# Mutating a nanobody against a Dabb family protein

The target is a Dabb family protein from Pseudomonadota. Its binding site is a helical stretch and the loops on either side.

Target sequence: MVSKKALTLAFAAALFAQAAQADIQHIVVVKYQANTDAGTKADIAKRFLALKDVAKRDGQPYIVSITGGRAISKEGFDQQLEQAFIVTFKNAADRDYFVGKPYRNTMDPDHLALATIVEPLLHRDVDGKVTGLFVFDFNDGAER

Starting nanobody: EVQLVESGGGLVQAGGSLRLSCVASGITIDDHIMAWYRQPPGNERDWVATIDDKHTIYADSVKGRFTVSRDNAKNTLYLQMNSLEPEDTATYYCWDYDEDIWGQGTLVTVSS

Predicted starting complex, target first:
């Protein structure tokens, strides 16, 4: 004789397994040093967009999407930043793997190669401080 | 004062080896992302190699010949350069990605 209480517990456990996580949008916007040629900027953008297919975690693609392009607004509110990319992750763990610090002491090695090439090319002020990098992350739908 | 100081450059014949050192002072580099760059005479600075806690990565031109490593007890970054070619002639710089600090460089000359 099968207990009705055993069936009830199995049903309740299934309900708790269905919580969904919102995607994370990772926005990167850059301005290059004035002596950076257009071909270099175009190559960096191509390599950044290619990370969607090249970057792997545990042998599997993990980036949901990357979109990006040059600044086109004439409104005067883009702070003269030149290129933007939006990287979509399914969860914080994948974003942390991609970004590295401050979340992890390592980053995705394909991203690391690109980040190392890009960082010295970023716009800097007269004191040498990087001013050509903006990063902003948010969860889809967290604030509706 | 925070500094990175490279050493170990010099004149070497093609096919030879050198080990470069980059000693950090005023900061601890043990969990930093660190890189080597080089600037050939009359050319722009090129990326060579990068290390973080788990990864070492290399430019295609040096892969298999150069090895980046570090010794946290000595607060020192290394570049082992083997099978050197005349095209490897450059001033070599270390860079701390986390602090955005460069060393002053060490000259490597590879003769044919």
């Amino acid at each position: 004789m099968v207990s009705k209480k055993a069936l009830t517990l199995a049903f309740a456990a299934a309900l708790f397994a269905q919580a969904a996580q919102a995607d994370i949008q990772h926005i990167v916007v850059v301005k290059y040093q004035a002596n950076t040629d257009a071909g270099t900027k175009a190559d960096i953008a191509k390599r950044f967009l290619a990370l969607k297919d090249v970057a792997k975690r545990d042998g599997q693609p993990y980036i949901v999407s990357i979109t990006g392009g040059r600044a086109i607004s004439k409104e005067g509110f883009d702070q003269q930043l030149e290129q933007a990319f939006i990287v979509t992750f399914k969860n914080a763990a994948d974003r942390d793997y991609f970004v590295g610090k401050p979340y992890r002491n390592t980053m995705d090695p394909d991203h690391l190669a690109l980040a190392t090439i890009v960082e010295p090319l970023l716009h800097r002020d007269v004191d040498g401080k990087v001013t050509g990098l903006f990063v902003f992350d948010f969860n889809d739908g967290a604030e509706r | 004062e925070v500094q990175l100081v490279e050493s170990g450059g010099g004149l070497v014949q093609a096919g030879g080896s050198l080990r470069l050192s980059c000693v950090a002072s005023g900061i601890t580099i043990d969990d930093h992302i660190m890189a080597w760059y080089r600037q050939p005479p009359g050319n722009e600075r090129d990326w060579v190699a990068t290390i973080d806690d788990k990864h070492t990565i290399y430019a295609d031109s040096v892969k298999g010949r150069f090895t980046v490593s570090r010794d946290n007890a000595k607060n020192t970054l290394y570049l082992q350069m083997n099978s050197l070619e005349p095209e490897d002639t450059a001033t070599y710089y270390c860079w701390d990605y986390d602090e955005d600090i460069w060393g002053q460089g060490t000259l490597v000359t590879v003769s044919s």

Numbering is sequential along each chain and follows no antibody scheme. All structures and binding effects here are computed rather than measured.

Each candidate is made from the incumbent, the best design so far, and its mutations carry forward only if it takes that place.

## D31Y/I57F

Binder Asp31, in CDR1, forms a salt bridge and a backbone hydrogen bond with target Lys101 and touches Asn105. Binder Ile57, in CDR2, rests against target Leu112 and Ala113.

The model predicts greatly impaired binding for D31Y/I57F and finds no reliable pose. Either the lost charge pair or aromatic crowding could be responsible.

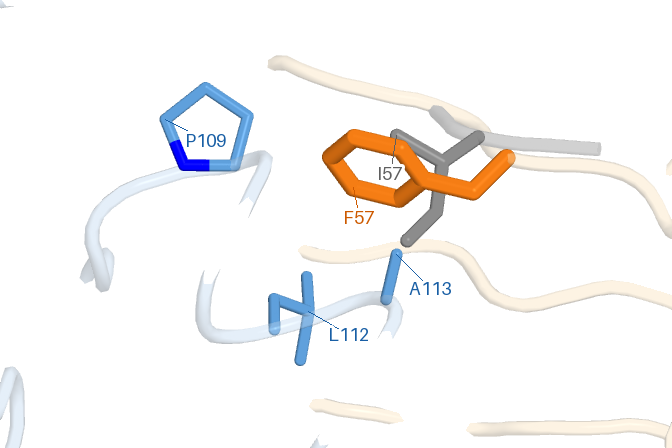
I57F beside target Pro109, Leu112 and Ala113, with the old side chain gray, the new one orange and target residues blue. The close-ups each come from a single predicted structure, whose polar contacts are dashed; a bond that most other predictions lack is treated as absent in the text.

## D52E/K54S

In CDR2, Asp52 hydrogen-bonds to the backbone of target Met107 and touches Thr106 and Leu112. Binder Lys54 lies against target Thr106, near the likewise positive Arg104.

Per the model, binding after D52E/K54S moves sharply downward, and the pose is uncertain. Removing a repulsion should help, so glutamate's extra length is a plausible cause, though it is not tested alone.

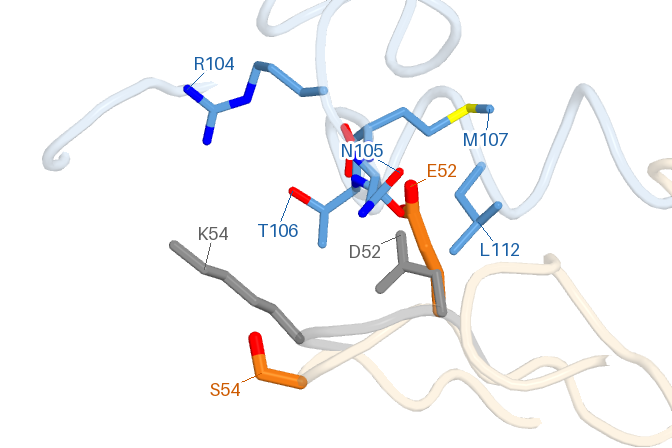
D52E/K54S overlaid on the incumbent's pose, with target Arg104, Thr106, Met107 and Leu112.

## A35P/D98A

Ala35 in CDR1 grazes target Thr116, and Asp98 in CDR3 forms a salt bridge with target Lys101.

Under A35P/D98A, predicted affinity falls steeply, and no convincing complex emerges. Proline may distort the binder's strand, while alanine cannot supply the charge pair.

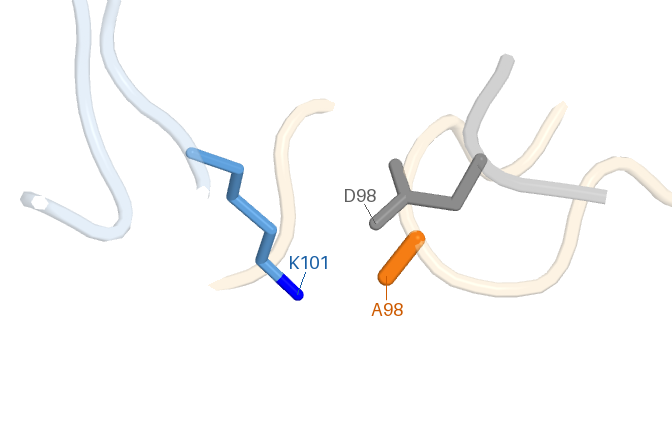
D98A beside target Lys101.

## D30S/H55F

Asp30 in CDR1 has no stable target contact. His55 in CDR2 hydrogen-bonds to the backbone of target Met107 and leans on Pro109.

With D30S/H55F, the modelled binder appears to bind far less tightly and has no dependable placement. Phenylalanine's inability to make that hydrogen bond may matter, as may an indirect effect of Ser30 on CDR1.

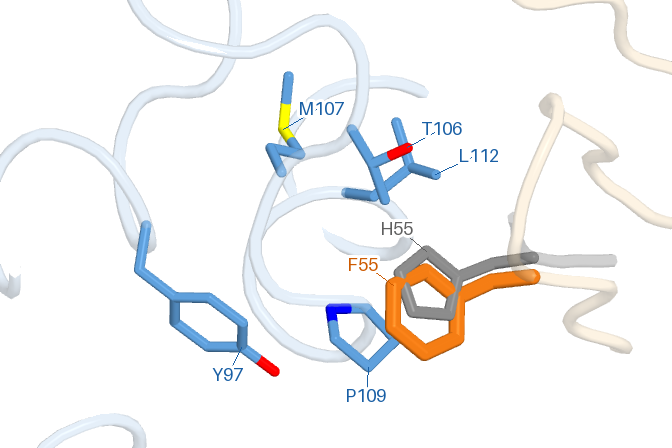
H55F among the target's Tyr97, Thr106, Met107, Pro109 and Leu112.

## T50K/Y97F

Thr50 in CDR2 sits against target Leu112 and Thr116, hydrogen-bonding to the latter. Tyr97 in CDR3 touches target Ala115.

Model output for T50K/Y97F shows severely impaired binding, without a trustworthy pose. A long, charged lysine probably fits poorly against the helix, although the lost tyrosine hydroxyl could contribute.

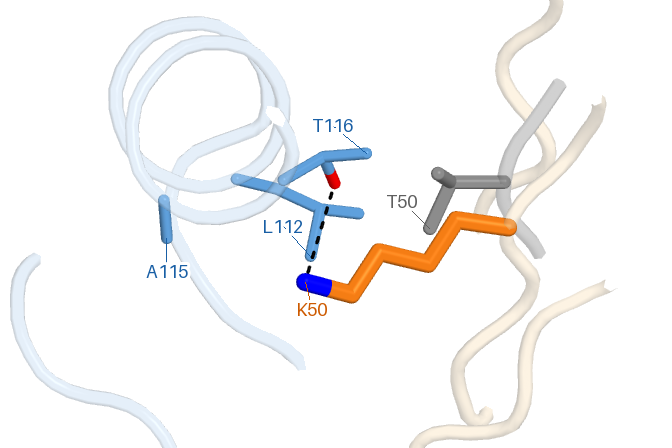
T50K beside target Leu112, Ala115 and Thr116.

## H32I/Y97L

His32 in CDR1 only brushes target Lys101, while binder Tyr97 contacts target Ala115.

Relative to the incumbent, modelled binding after H32I/Y97L moves far downward. Ile32 still brushes Lys101, and Leu97 scarcely reaches target Thr116. These modest contact changes do not explain so large a drop.

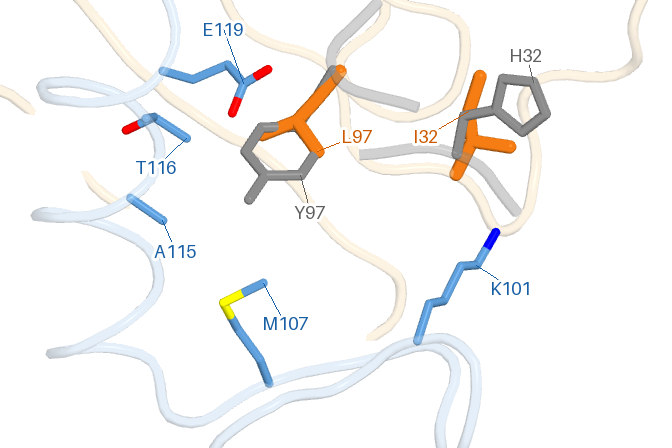
H32I/Y97L with target Lys101, Ala115, Thr116 and Glu119.

## H55L/I57Y

Binder His55 meets target Pro109 and the Met107 backbone, and binder Ile57 covers target Leu112 and Ala113.

Under H55L/I57Y, computed affinity drops sharply, leaving the pose unresolved. Leucine has no polar side-chain group, and tyrosine may be too large for the space isoleucine fills.

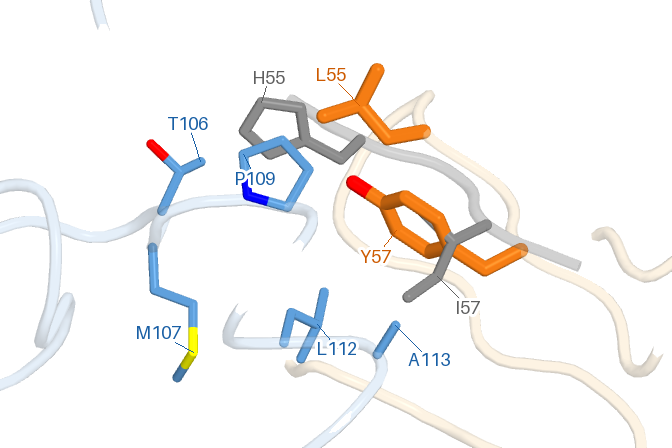
H55L/I57Y with target Met107, Pro109, Leu112 and Ala113.

## D53S/Y97L

Asp53 in CDR2 lies against target Asn105, and binder Tyr97 against target Ala115.

With D53S/Y97L, the binder is predicted to bind more tightly, and this candidate becomes the incumbent. Ser53 adds a hydrogen bond to the Asn105 backbone, and Leu97 meets target Glu119. Binder Asp52 and His55 gain hydrogen bonds to target Thr106, and binder Lys54 no longer sits near target Arg104. A small, neutral serine may let CDR2 settle against the target loop, but its share is not isolated.

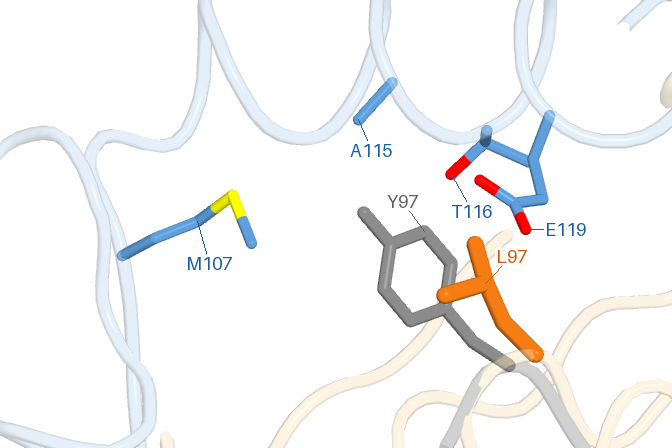
Y97L with target Met107, Ala115, Thr116 and Glu119.

## D52N/D100N

Binder Asp52 now hydrogen-bonds to target Thr106 and the Met107 backbone. Asp100 in CDR3 forms a salt bridge with target Arg124 but lies near the target's negative Glu119.

The model reports impaired binding for D52N/D100N. Asn52 bonds instead to the backbone of target Arg104 and Asn105, and Asn100 simply touches Arg124. Binder Asp31 loses its backbone bond to target Lys101. The new bonds apparently do not repay the losses.

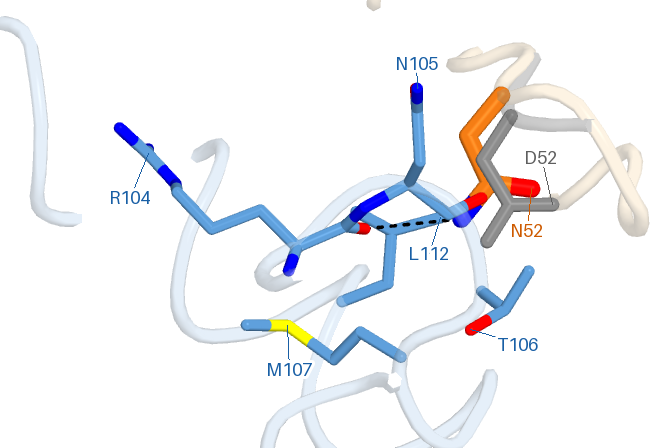
D52N beside target Arg104, Asn105, Thr106, Met107 and Leu112.

## H55F/L97Y/D100N

Binder His55 hydrogen-bonds to target Thr106 and Met107. In CDR3, Leu97 touches target Glu119 and Asp100 pairs with target Arg124.

Per the model, binding after H55F/L97Y/D100N moves steeply downward. Tyr97 still reaches Glu119 and Asn100 hydrogen-bonds to Arg124, but Phe55 only rests on target Thr106 and Pro109. Binder Asp52 also loses its bond to Thr106, suggesting that a weakened CDR2 network contributes.

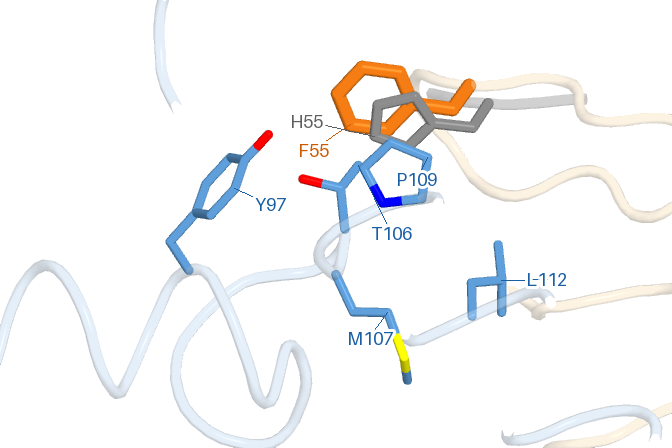
H55F with the target's Tyr97, Thr106, Met107, Pro109 and Leu112.

## T50A/D100N

Binder Thr50 touches target Leu112 and hydrogen-bonds to Thr116. Binder Asp100 is attracted by target Arg124 and repelled by Glu119.

Under T50A/D100N, predicted affinity goes up, giving a new incumbent. Ala50 keeps contact with Leu112 and Thr116, and Asn100 with Arg124. Framework Trp47 now hydrogen-bonds to Thr116 and reaches target Ala113, while binder Ala35 closes on Thr116. Alanine may let the helix seat more snugly. D100N has also appeared in two losing candidates, so it does not ensure a gain.

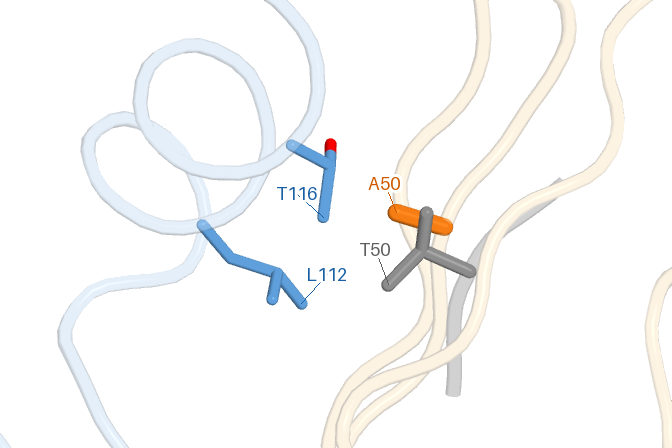
T50A beside target Leu112 and Thr116.

## D31Q/A50L/I57H

Binder Asp31 pairs with target Lys101. Binder Ala50 and Ile57 share target Leu112 and touch Thr116 and Ala113, respectively.

With D31Q/A50L/I57H, the binder is expected to bind much less tightly, and the model cannot place it reliably. Crowding at the helix and removal of the salt bridge are both plausible reasons.

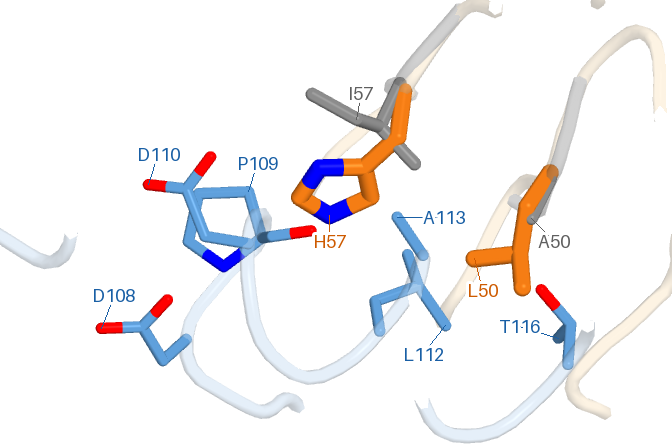
A50L/I57H overlaid on the incumbent's pose, with target Pro109, Leu112, Ala113 and Thr116.

## D31H/D52Q/K54A

Binder Asp31 engages target Lys101 and Asn105. In CDR2, Asp52 hydrogen-bonds to target Thr106 and Met107, and Lys54 also touches that threonine.

Model output for D31H/D52Q/K54A indicates greatly impaired binding, with no settled pose. Glutamine, like glutamate earlier, may be too long for position 52, although the accompanying mutations cloud the comparison.

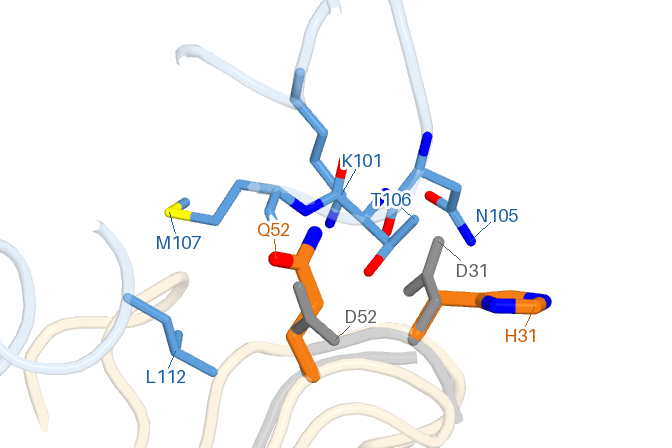
D31H/D52Q overlaid on the incumbent's pose, with target Lys101, Asn105, Thr106 and Met107.

## I51Q/K54T

In CDR2, Ile51 makes glancing contact with target Leu112, and Lys54 rests on target Thr106.

Computed binding after I51Q/K54T moves downward from the incumbent. Both new residues keep those contacts. Binder Ser53 loses its packing against target Asn105, while binder Asn100 gains a hydrogen bond to target Arg124. The contacts offer no clear explanation.

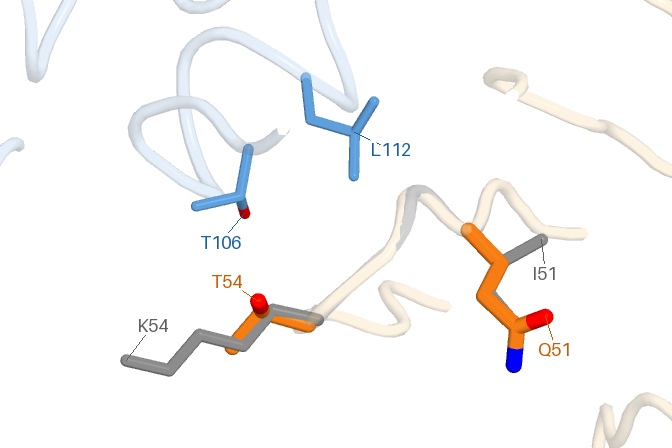
I51Q/K54T with target Thr106 and Leu112.

## I33M/D52N/L97S

Ile33 in CDR1 touches target Leu112. Binder Asp52 bonds to target Thr106 and Met107, and binder Leu97 lies on target Thr116 and Glu119.

Under I33M/D52N/L97S, modelled affinity rises, and the candidate becomes the incumbent. Met33 spreads across target Met107, Leu112, Ala115 and Thr116. Asn52 hydrogen-bonds to the target backbone at Arg104, Asn105 and Met107. Arg104 also gains a hydrogen bond from Ser97 and a salt bridge with binder Asp98, although binder Asp31 and His55 lose hydrogen bonds.

D52N appeared in an earlier losing candidate, so its value may depend on its neighbours. Flexible methionine plausibly fills the nonpolar surface while serine leaves room for Arg104.

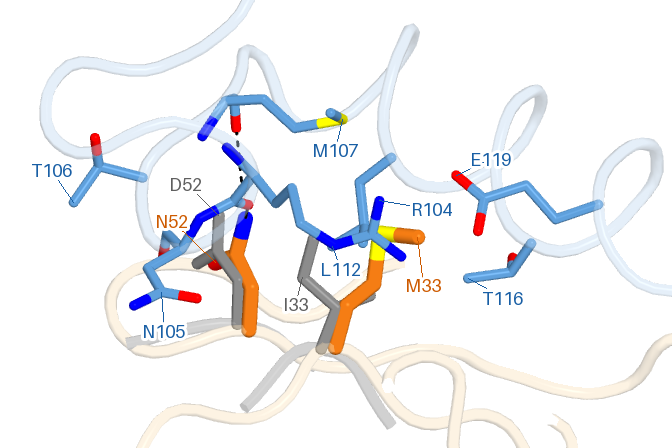
I33M/D52N with target Arg104, Asn105, Met107, Leu112 and Thr116.

## D31N/S53Y/N100D

Binder Asp31 now only skims target Asn105, while binder Ser53 hydrogen-bonds to that residue's backbone. Binder Asn100 touches target Arg124.

With D31N/S53Y/N100D, the binder appears in the model to bind far less tightly, and its position is uncertain. Tyrosine may crowd the closely paired loops, and aspartate could restore repulsion with target Glu119.

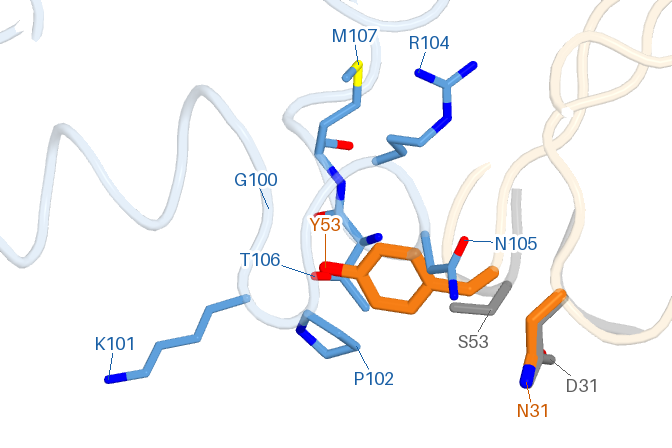
D31N/S53Y overlaid on the incumbent's pose, with target Lys101, Arg104, Asn105 and Thr106.

## S97L/N100W

Binder Ser97 hydrogen-bonds to target Arg104, and binder Asn100 lies against target Arg124.

The model predicts strongly impaired binding for S97L/N100W. Leu97 bonds to Arg104 through its backbone and touches target Thr116 and Glu119. Trp100 covers target Glu119, Leu122, Arg124 and Val130. However, Thr116 loses its packing with binder Met33 and Ala35 and its hydrogen bond with Trp47. Bulk at the edge may pry the centre apart.

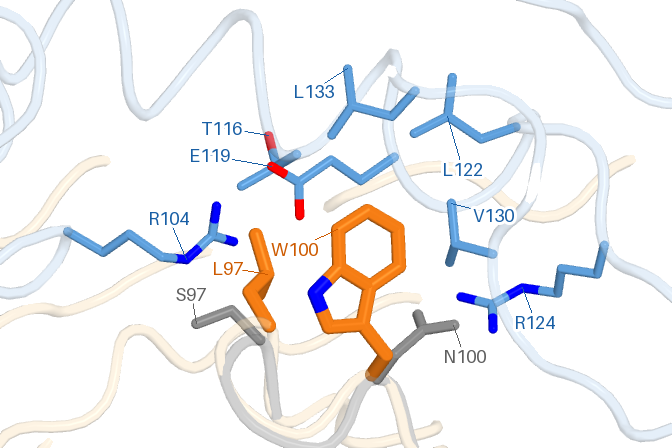
S97L/N100W with the incumbent overlaid on the new pose, beside target Arg104, Thr116, Glu119, Leu122, Arg124 and Val130.

## The final design: I33M/T50A/D52N/D53S/Y97S/D100N

The best design accumulates D53S/Y97L, T50A/D100N and I33M/D52N/L97S. It has a confidently modelled interface and is predicted to bind far better than the starting nanobody.

Final sequence: EVQLVESGGGLVQAGGSLRLSCVASGITIDDHMMAWYRQPPGNERDWVAAINSKHTIYADSVKGRFTVSRDNAKNTLYLQMNSLEPEDTATYYCWDSDENIWGQGTLVTVSS

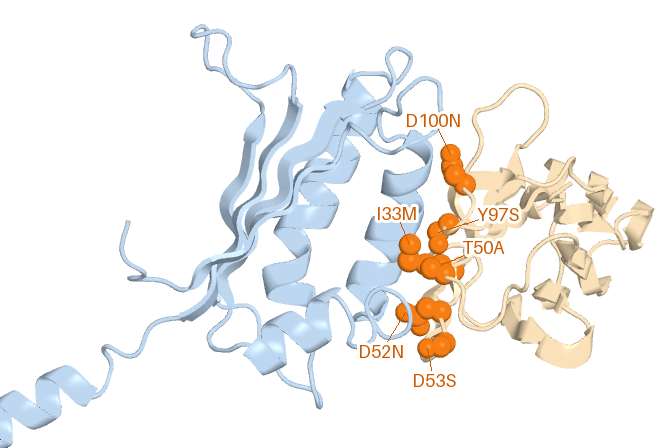
The final complex, with the target pale blue, the binder pale orange and side chains that differ from the start as orange spheres.

## What the target wants from a binder

The predictions favor close, largely nonpolar packing around target Leu112 and Thr116. The binder supplies a flexible Met33, small Ala35 and Ala50, and an aliphatic Ile57. Its aromatic Tyr37, Trp47, Trp95 and Trp102 also line the helix, though none is varied.

Along the target loop from Arg104 to Met107, the favored binder residues are short and polar: Asn52 and Ser53 bond to the backbone, while Ser97 and the acidic Asp98 hold Arg104. A modest, neutral Asn100 appears to suit the target's mixed charges at Glu119 and Arg124.

The predictions argue against long side chains at binder positions 50 and 52, rings at 53 and 57, nonpolar replacements for His55, proline at 35 and tryptophan at 100. Every candidate that replaces Asp31 or Lys54 also fares poorly. Because the mutations all come in combinations, each preference is an inference, but together they favor protecting the central fit over adding contacts at the rim.